# Exploring substitutions in a pectinesterase minibinder

The target is a pectinesterase from Brassicaceae.

Target sequence: MFVKTACNSTTYPDKCYKSLSTYSTAIKSDPIKLCTTALKLNVKSAKEATSVVAKLLKKSQKSAAGRKSKMVPETLILKDCFEEMEDTVVELKQAITEMKTLRAGDSIAEHITNVRTWVSSALTDEGTCTDGFEEVKVNKETKKTVTKVVQELATTTSNTLALITNLSY

Starting binder sequence: PSAEYYEDKAEQVIREVKRNIDTISKEKMLEYKAEVDYYLNEMKYEIEATRPPNYDELKKEQEVLALRMEVLYEKFQRRQ

The predicted pose of the binder on its target:
């Protein structure tokens, strides 16, 4: 009930509910636990996306060593995207750290603002990665794989941001 | 110390390197690289010695951290 109602306010309500409903017993009706759980799942999704990009980057580096000048654009965009995924993980972890201070009492509105800023930055970094692939000619399967995993991550991050935005002061 | 302890330590150094990537000296870069190598080796040792329930996840994370440092080191070398 609580998880379902909260997820109805997100951009991807069915995905929100499917992922968080598994944790309904632990969350109960605690909005801080809801958002912290959403953030932890978001970090897991970001780490998975990072792993996928890392694998493709290593493959690209191996190929570029054999044909250096002709493969440089794909390797560079994968490096940039890998760095964006690294930043995404860091920013979401910082949001979790900030969520822990909410129970301390004072400055709740400021702490919620900081959490939203971290999650918004993560969403921006995810978009920067996928946007880079629109600007460079790369292997079609590589582009498809990165776009799919990062877009899936972006929907998770968007839902996380929506849940945090609904926190009461 | 656990594998997660060394993971956190390596990540902290890698973040510091990234924050200063445009200004870091060669001497300091080599010091950070040695420090990251130490933490990642200790992390790997703990993963293999303890074989925790999240073994596969920790192995992937250790490999990702190593790649993050490689990318930063290559970026530093090109600035030289």
């Amino acid at each position: 009930m609580f998880v379902k109602t909260a997820c109805n306010s997100t951009t991807y309500p069915d995905k929100c509910y499917k992922s968080l409903s598994t944790y309904s017993t632990a969350i109960k009706s605690d909005p801080i636990k809801l958002c912290t759980t959403a953030l932890k799942l978001n970090v897991k999704s970001a780490k998975e996306a990072t792993s996928v990009v890392a694998k493709l980057l290593k493959k690209s580096q191996k190929s570029a060593a054999g044909r250096k000048s002709k493969m440089v654009p794909e390797t560079l965009i994968l490096k940039d995207c890998f760095e964006e995924m690294e930043d995404t993980v860091v920013e979401l972890k910082q949001a979790i750290t900030e969520m822990k201070t909410l129970r301390a009492g004072d400055s709740i509105a400021e702490h919620i603002t900081n959490v939203r800023t971290w999650v918004s930055s993560a969403l921006t970094d995810e978009g920067t990665c996928t946007d880079g692939f629109e600007e460079v000619k790369v292997n079609k399967e590589t582009k498809k794989t990165v776009t799919k995993v990062v877009q899936e991550l972006a929907t998770t991050t968007s839902n996380t941001l929506a849940l945090i935005t609904n926190l009461s002061y | 110390p656990s594998a997660e302890y060394y993971e956190d330590k390596a990540e902290q150094v890698i973040r510091e390197v990234k924050r200063n990537i445009d200004t870091i000296s060669k001497e300091k870069m080599l010091e950070y690289k040695a420090e990251v190598d130490y933490y990642l080796n200790e992390m790997k040792y703990e993963i293999e010695a303890t074989r925790p329930p999240n073994y596969d996840e920790l192995k992937k994370e250790q490999e990702v951290l190593a790649l993050r440092m490689e990318v930063l080191y290559e970026k530093f070398q090109r600035r030289q």

All structures and binding effects here are computational predictions, not experimental measurements.

## R68L

Our model estimates that R68L boosts binding. On the binder's third helix, R68 rests against target F82 and E86 and forms a salt bridge with the latter. Leucine gives up the bridge but keeps both neighbors, suggesting that a shorter, uncharged side chain sits better beside the aromatic ring. This variant becomes the reference, the design that subsequent substitutions build on and are compared with.

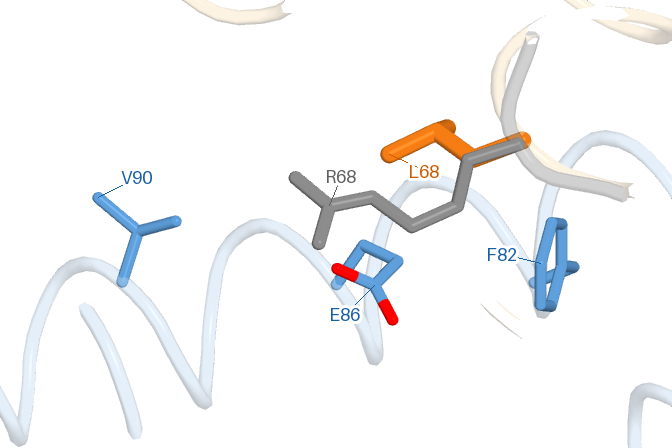
R68L with target F82, E86 and V90, showing the old side chain in gray, the new one in orange and target residues in blue. These views use one predicted model apiece and draw its polar contacts as dashes; the text follows the consensus of the predictions, so the two can differ.

## Q62H

With Q62H, the variant is predicted to bind about as tightly as the reference. Neither side chain makes lasting contact with the target, which probably explains the tolerance. Elsewhere, binder R15 meets target V90 and binder K18 hydrogen-bonds to the backbone of target E83, without evident benefit. Q62 stays.

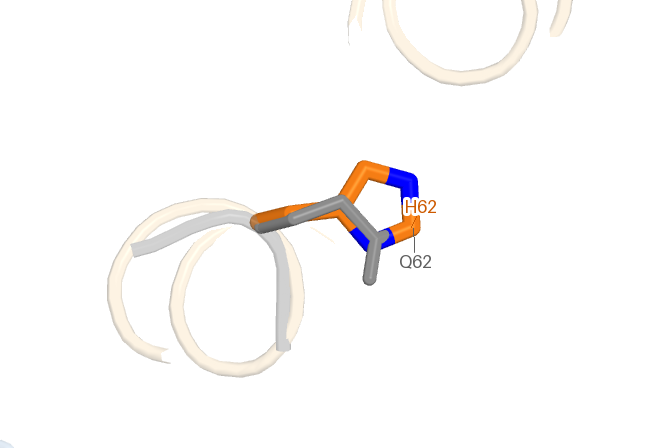
Q62H, with no target residue close enough to draw.

## R15Q

Modeling suggests that the binder gains affinity with R15Q. On the first helix, arginine only grazes target V90, whereas glutamine settles against it. That closer fit may be the advantage, even though binder E11 now lies near the similarly charged target E86. Q15 joins the reference.

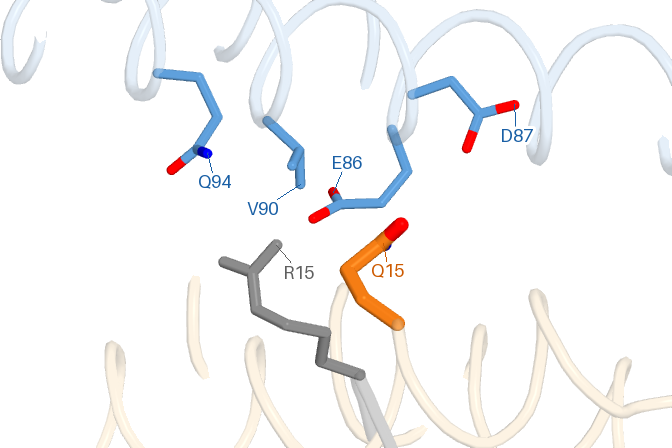
R15Q with target E86, D87, V90 and Q94.

## E74Y

E74Y seems to hurt predicted binding. The glutamate, late in the third helix, forms a salt bridge with target K79. Tyrosine instead lies against target L76 and K79, and this packing apparently cannot make up for the lost charge pairing. The reference keeps E74.

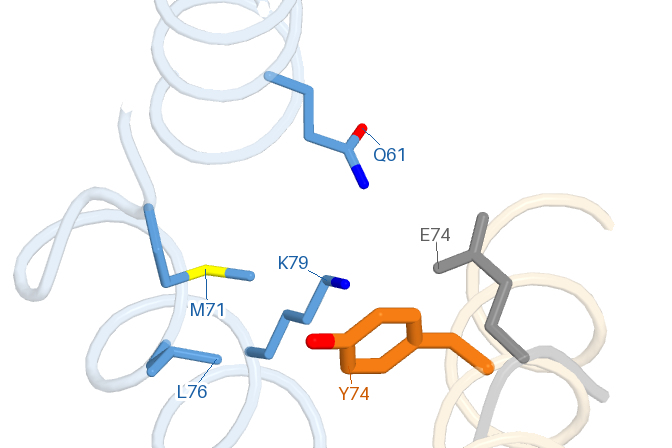
E74Y with target Q61, M71, L76 and K79.

## K75Y

Our model estimates that K75Y greatly diminishes binding. Binder K75 pairs with the negative charge of target E83, which a bulky, neutral tyrosine cannot do. The variant has no reliable placement on the target, so its new contacts are unknown. K75 stays.

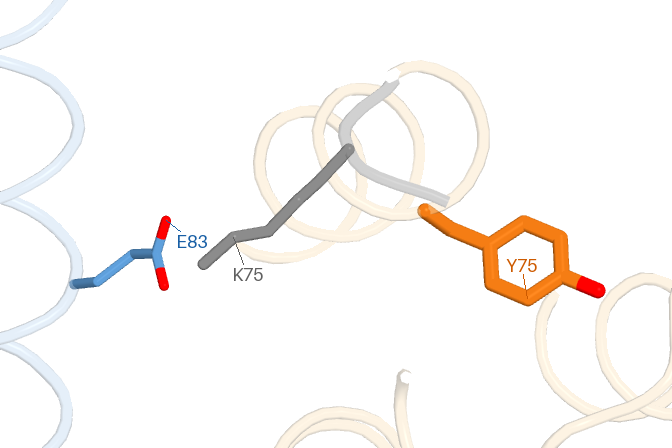
K75Y laid onto the reference pose, with target E83.

## L65H

L65H yields a much looser predicted binder than the reference. The third-helix leucine only brushes target E86, and the variant cannot be positioned with confidence. Such a marginal contact does not explain the loss, though leucine might help hold the binder's own helices together. L65 is retained.

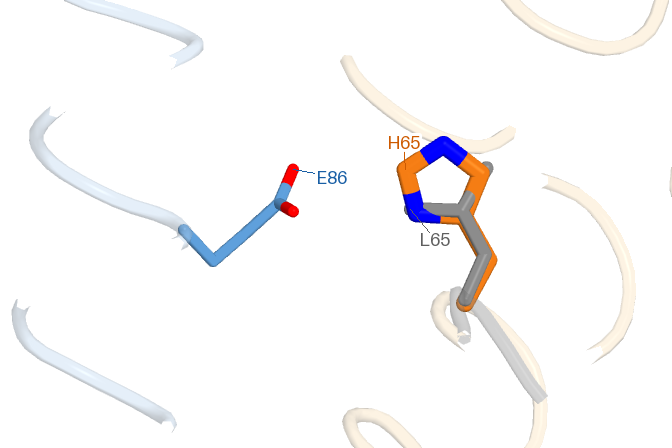
L65H laid onto the reference pose, with target E86.

## L67I

Modeling suggests that the binder loses affinity with L67I. Both side chains reach from the third helix to target A54, K58 and F82, and the variant even adds a salt bridge from binder E70 to target K58. Shape may be the issue: isoleucine branches next to the backbone and suits a helix less well. L67 stays.

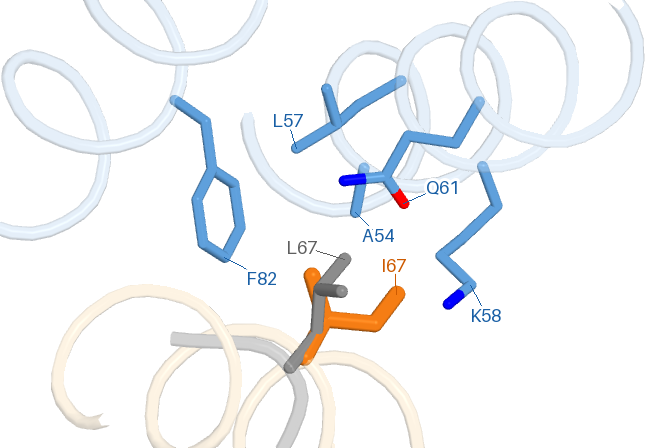
L67I with target A54, L57, K58, Q61 and F82.

## V71K

V71K appears to hurt modeled binding badly. Binder V71 nestles among target K79, F82 and E83, while the lysine variant has no dependable bound structure. A long, charged side chain is plausibly hard to accommodate in this snug spot, even with an acidic neighbor. V71 is kept.

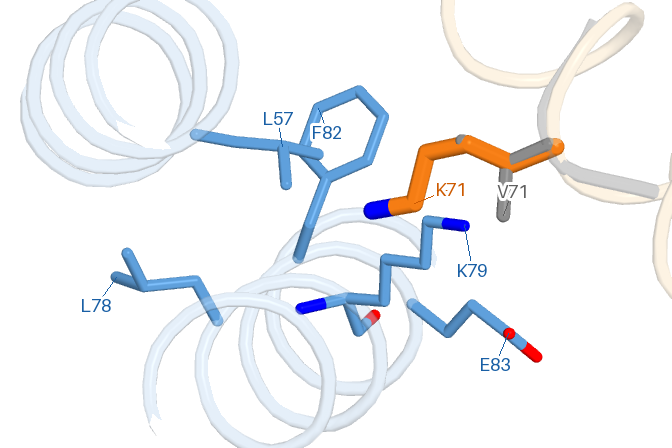
V71K laid onto the reference pose, with target L57, L78, K79, F82 and E83.

## L68R

Our model estimates that the reversion L68R diminishes binding. Arginine touches target F82 and E86 just as leucine does, and restores the salt bridge to E86. With Q15 now in the binder, that bridge still seems not to repay the cost of confining a flexible, charged side chain. L68 remains.

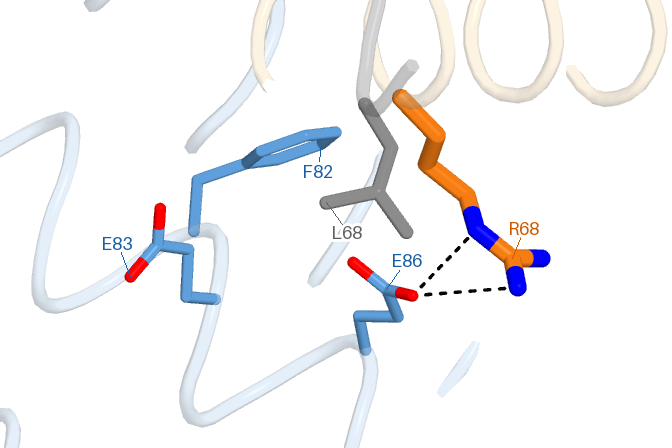
L68R with target F82, E83 and E86.

## K18H

The K18H variant is expected to bind more loosely than the reference. From the first helix, lysine forms a salt bridge with target D87. Histidine hydrogen-bonds to target E83 and D87 and leans on E83, but it is mostly neutral, and this acidic patch appears to prefer a full positive charge. K18 stays.

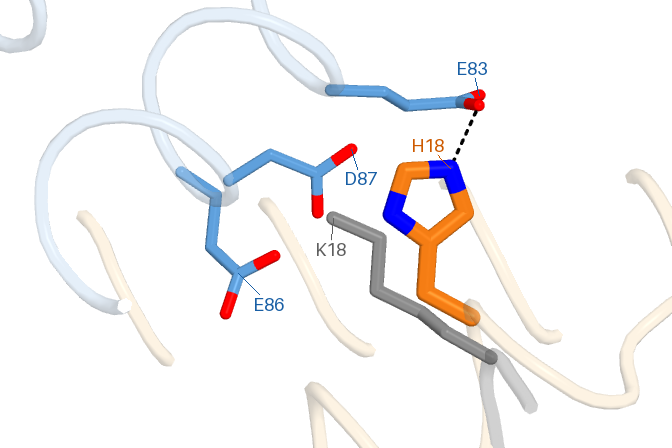
K18H with target E83, E86 and D87.

## E61D

Modeling suggests that E61D raises affinity. At this third-helix position, both acids lie against target K47 and form a salt bridge with it, so the contacts alone do not explain the gain. The shorter aspartate may sacrifice less freedom of movement to make the same pairing. D61 enters the reference.

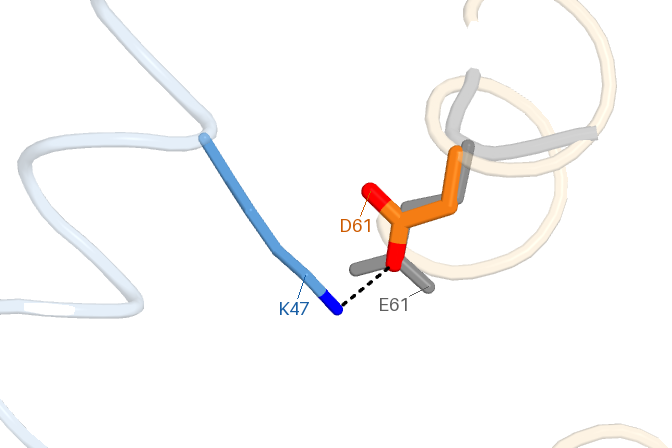
E61D with target K47.

## L68H

L68H seems not to matter for predicted binding. Histidine preserves leucine's packing against target F82 and E86, while changes elsewhere include a salt bridge between binder K18 and target E83. Position 68 therefore seems to accept some polarity in a moderately sized, largely uncharged side chain. The reference keeps L68.

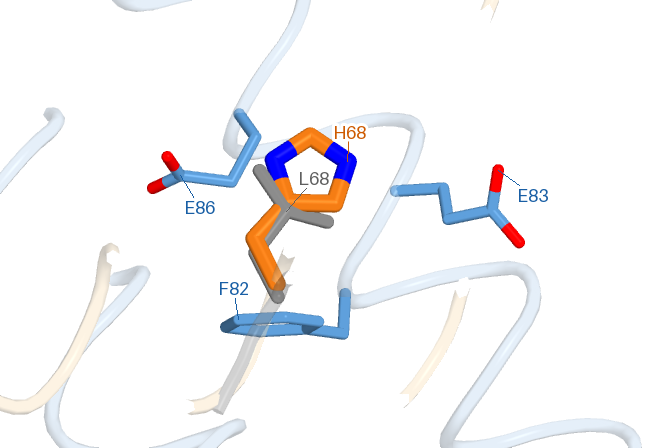
L68H with target F82, E83 and E86.

## D61R

Our model estimates that D61R sharply diminishes binding. The substitution replaces the acidic partner of target K47 with a large positive side chain. Repulsion is a likely cause, although the variant's placement is too uncertain to show it. D61 stays.

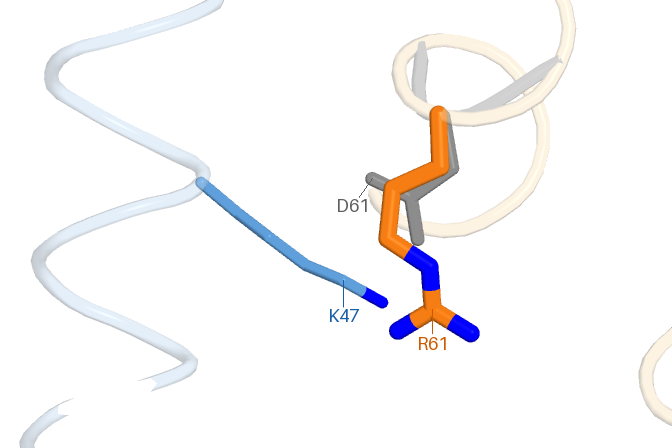
D61R laid onto the reference pose, with target K47.

## Q15R

The reversion Q15R gives a looser predicted binder than the reference. Glutamine's contact with target V90 disappears, and arginine finds no stable partner. Binder E7 also loses its salt bridges to target K47 and K93, as does binder D8 to K93. New contacts, including a bridge from binder E57 to target K47, apparently fail to compensate. Q15 remains.

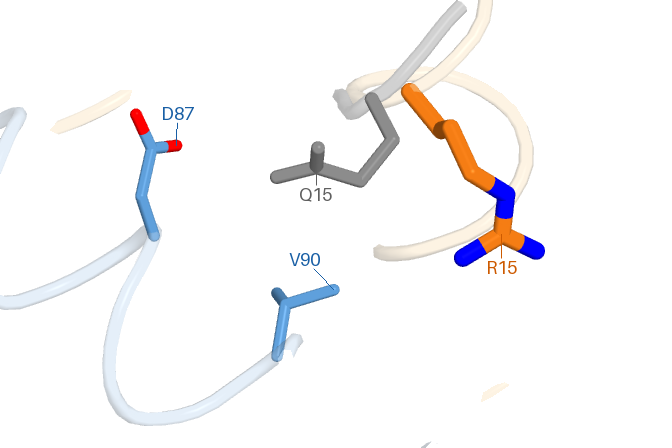
Q15R with target D87 and V90.

## K60E

Modeling suggests that the binder gains affinity with K60E. The third-helix lysine hardly reaches target S51, whereas glutamate rests against it and forms a hydrogen bond. A negative charge may also suit this lysine-rich target helix. E60 is carried into the reference.

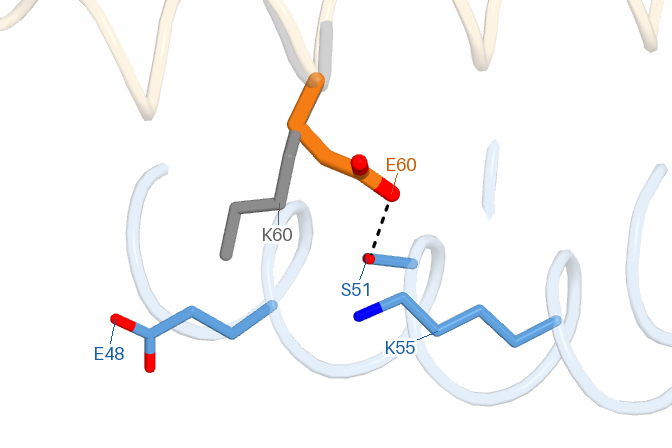
K60E with target E48, S51 and K55.

## L67V

L67V seems to hurt computed binding severely. Valine still touches target K58 and F82 but no longer reaches A54. Salt bridges shift too: binder E60 and E70 pair with target K55 and K58, respectively, while binder E7 and D8 let go of target K93. Together with L67I, this suggests that both leucine's reach and its shape matter. L67 stays.

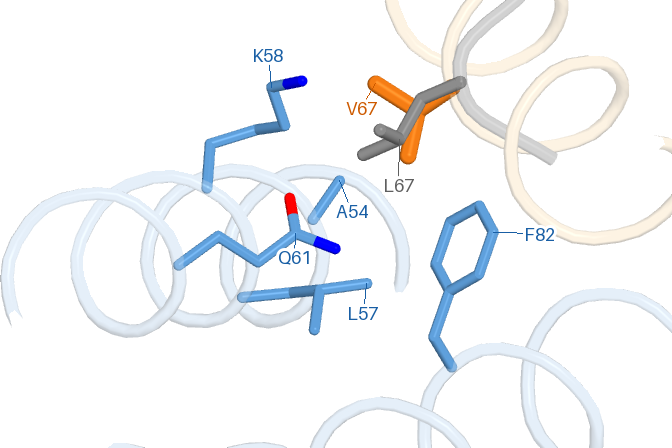
L67V with target A54, L57, K58, Q61 and F82.

## K75N

Our model estimates that K75N diminishes binding. Asparagine trades the salt bridge with target E83 for hydrogen bonds to target K79 and E83. Binder D8 also loses its bridge to target K93, and binder K18 its bond to the backbone of target E83. As with K75Y, removing the positive charge appears costly, so K75 is kept.

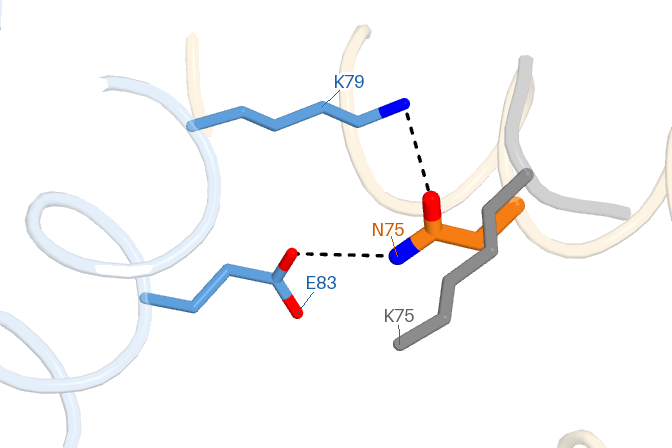
K75N with target K79 and E83.

## The final design: R15Q, K60E, E61D and R68L

The best design overall carries these four substitutions and is predicted to bind far better than the starting binder, with a confidently modeled interface.

Final binder sequence: PSAEYYEDKAEQVIQEVKRNIDTISKEKMLEYKAEVDYYLNEMKYEIEATRPPNYDELKEDQEVLALLMEVLYEKFQRRQ

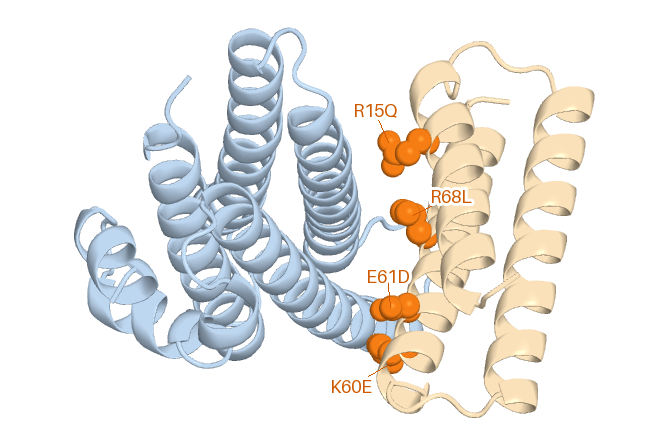
The whole final complex, with the target in pale blue, the binder in pale orange and the side chains that differ from the start as orange spheres.

## What this target wants from a binder

The predictions favor a largely nonpolar center around target F82, supplied by binder V64, L67, L68 and V71 on the third helix. Leucine is preferred at 67, where it also reaches target A54. Position 68 does about equally well with leucine or histidine, and compact valine suits 71.

Around that center, the predictions favor complementary charges. Binder D61 and E74 meet target K47 and K79, with aspartate preferred over glutamate at 61, while binder K18 and K75 meet target D87 and E83. Glutamate at binder position 60 engages target S51, and neutral glutamine at 15 fits against target V90. Binder E7, D8 and E11 pair with target K93, though these positions, like V64, are untested by substitution.

The models argue against isoleucine or valine at binder position 67, arginine at 15, 61 or 68, lysine at 71, and histidine at 65, despite that position's slight contact. They also disfavor trading the salt bridges at 18, 74 and 75 for neutral hydrogen bonds or packing. Charge pairs appear most useful around the edge of this site, while fit seems to count for more beside target F82.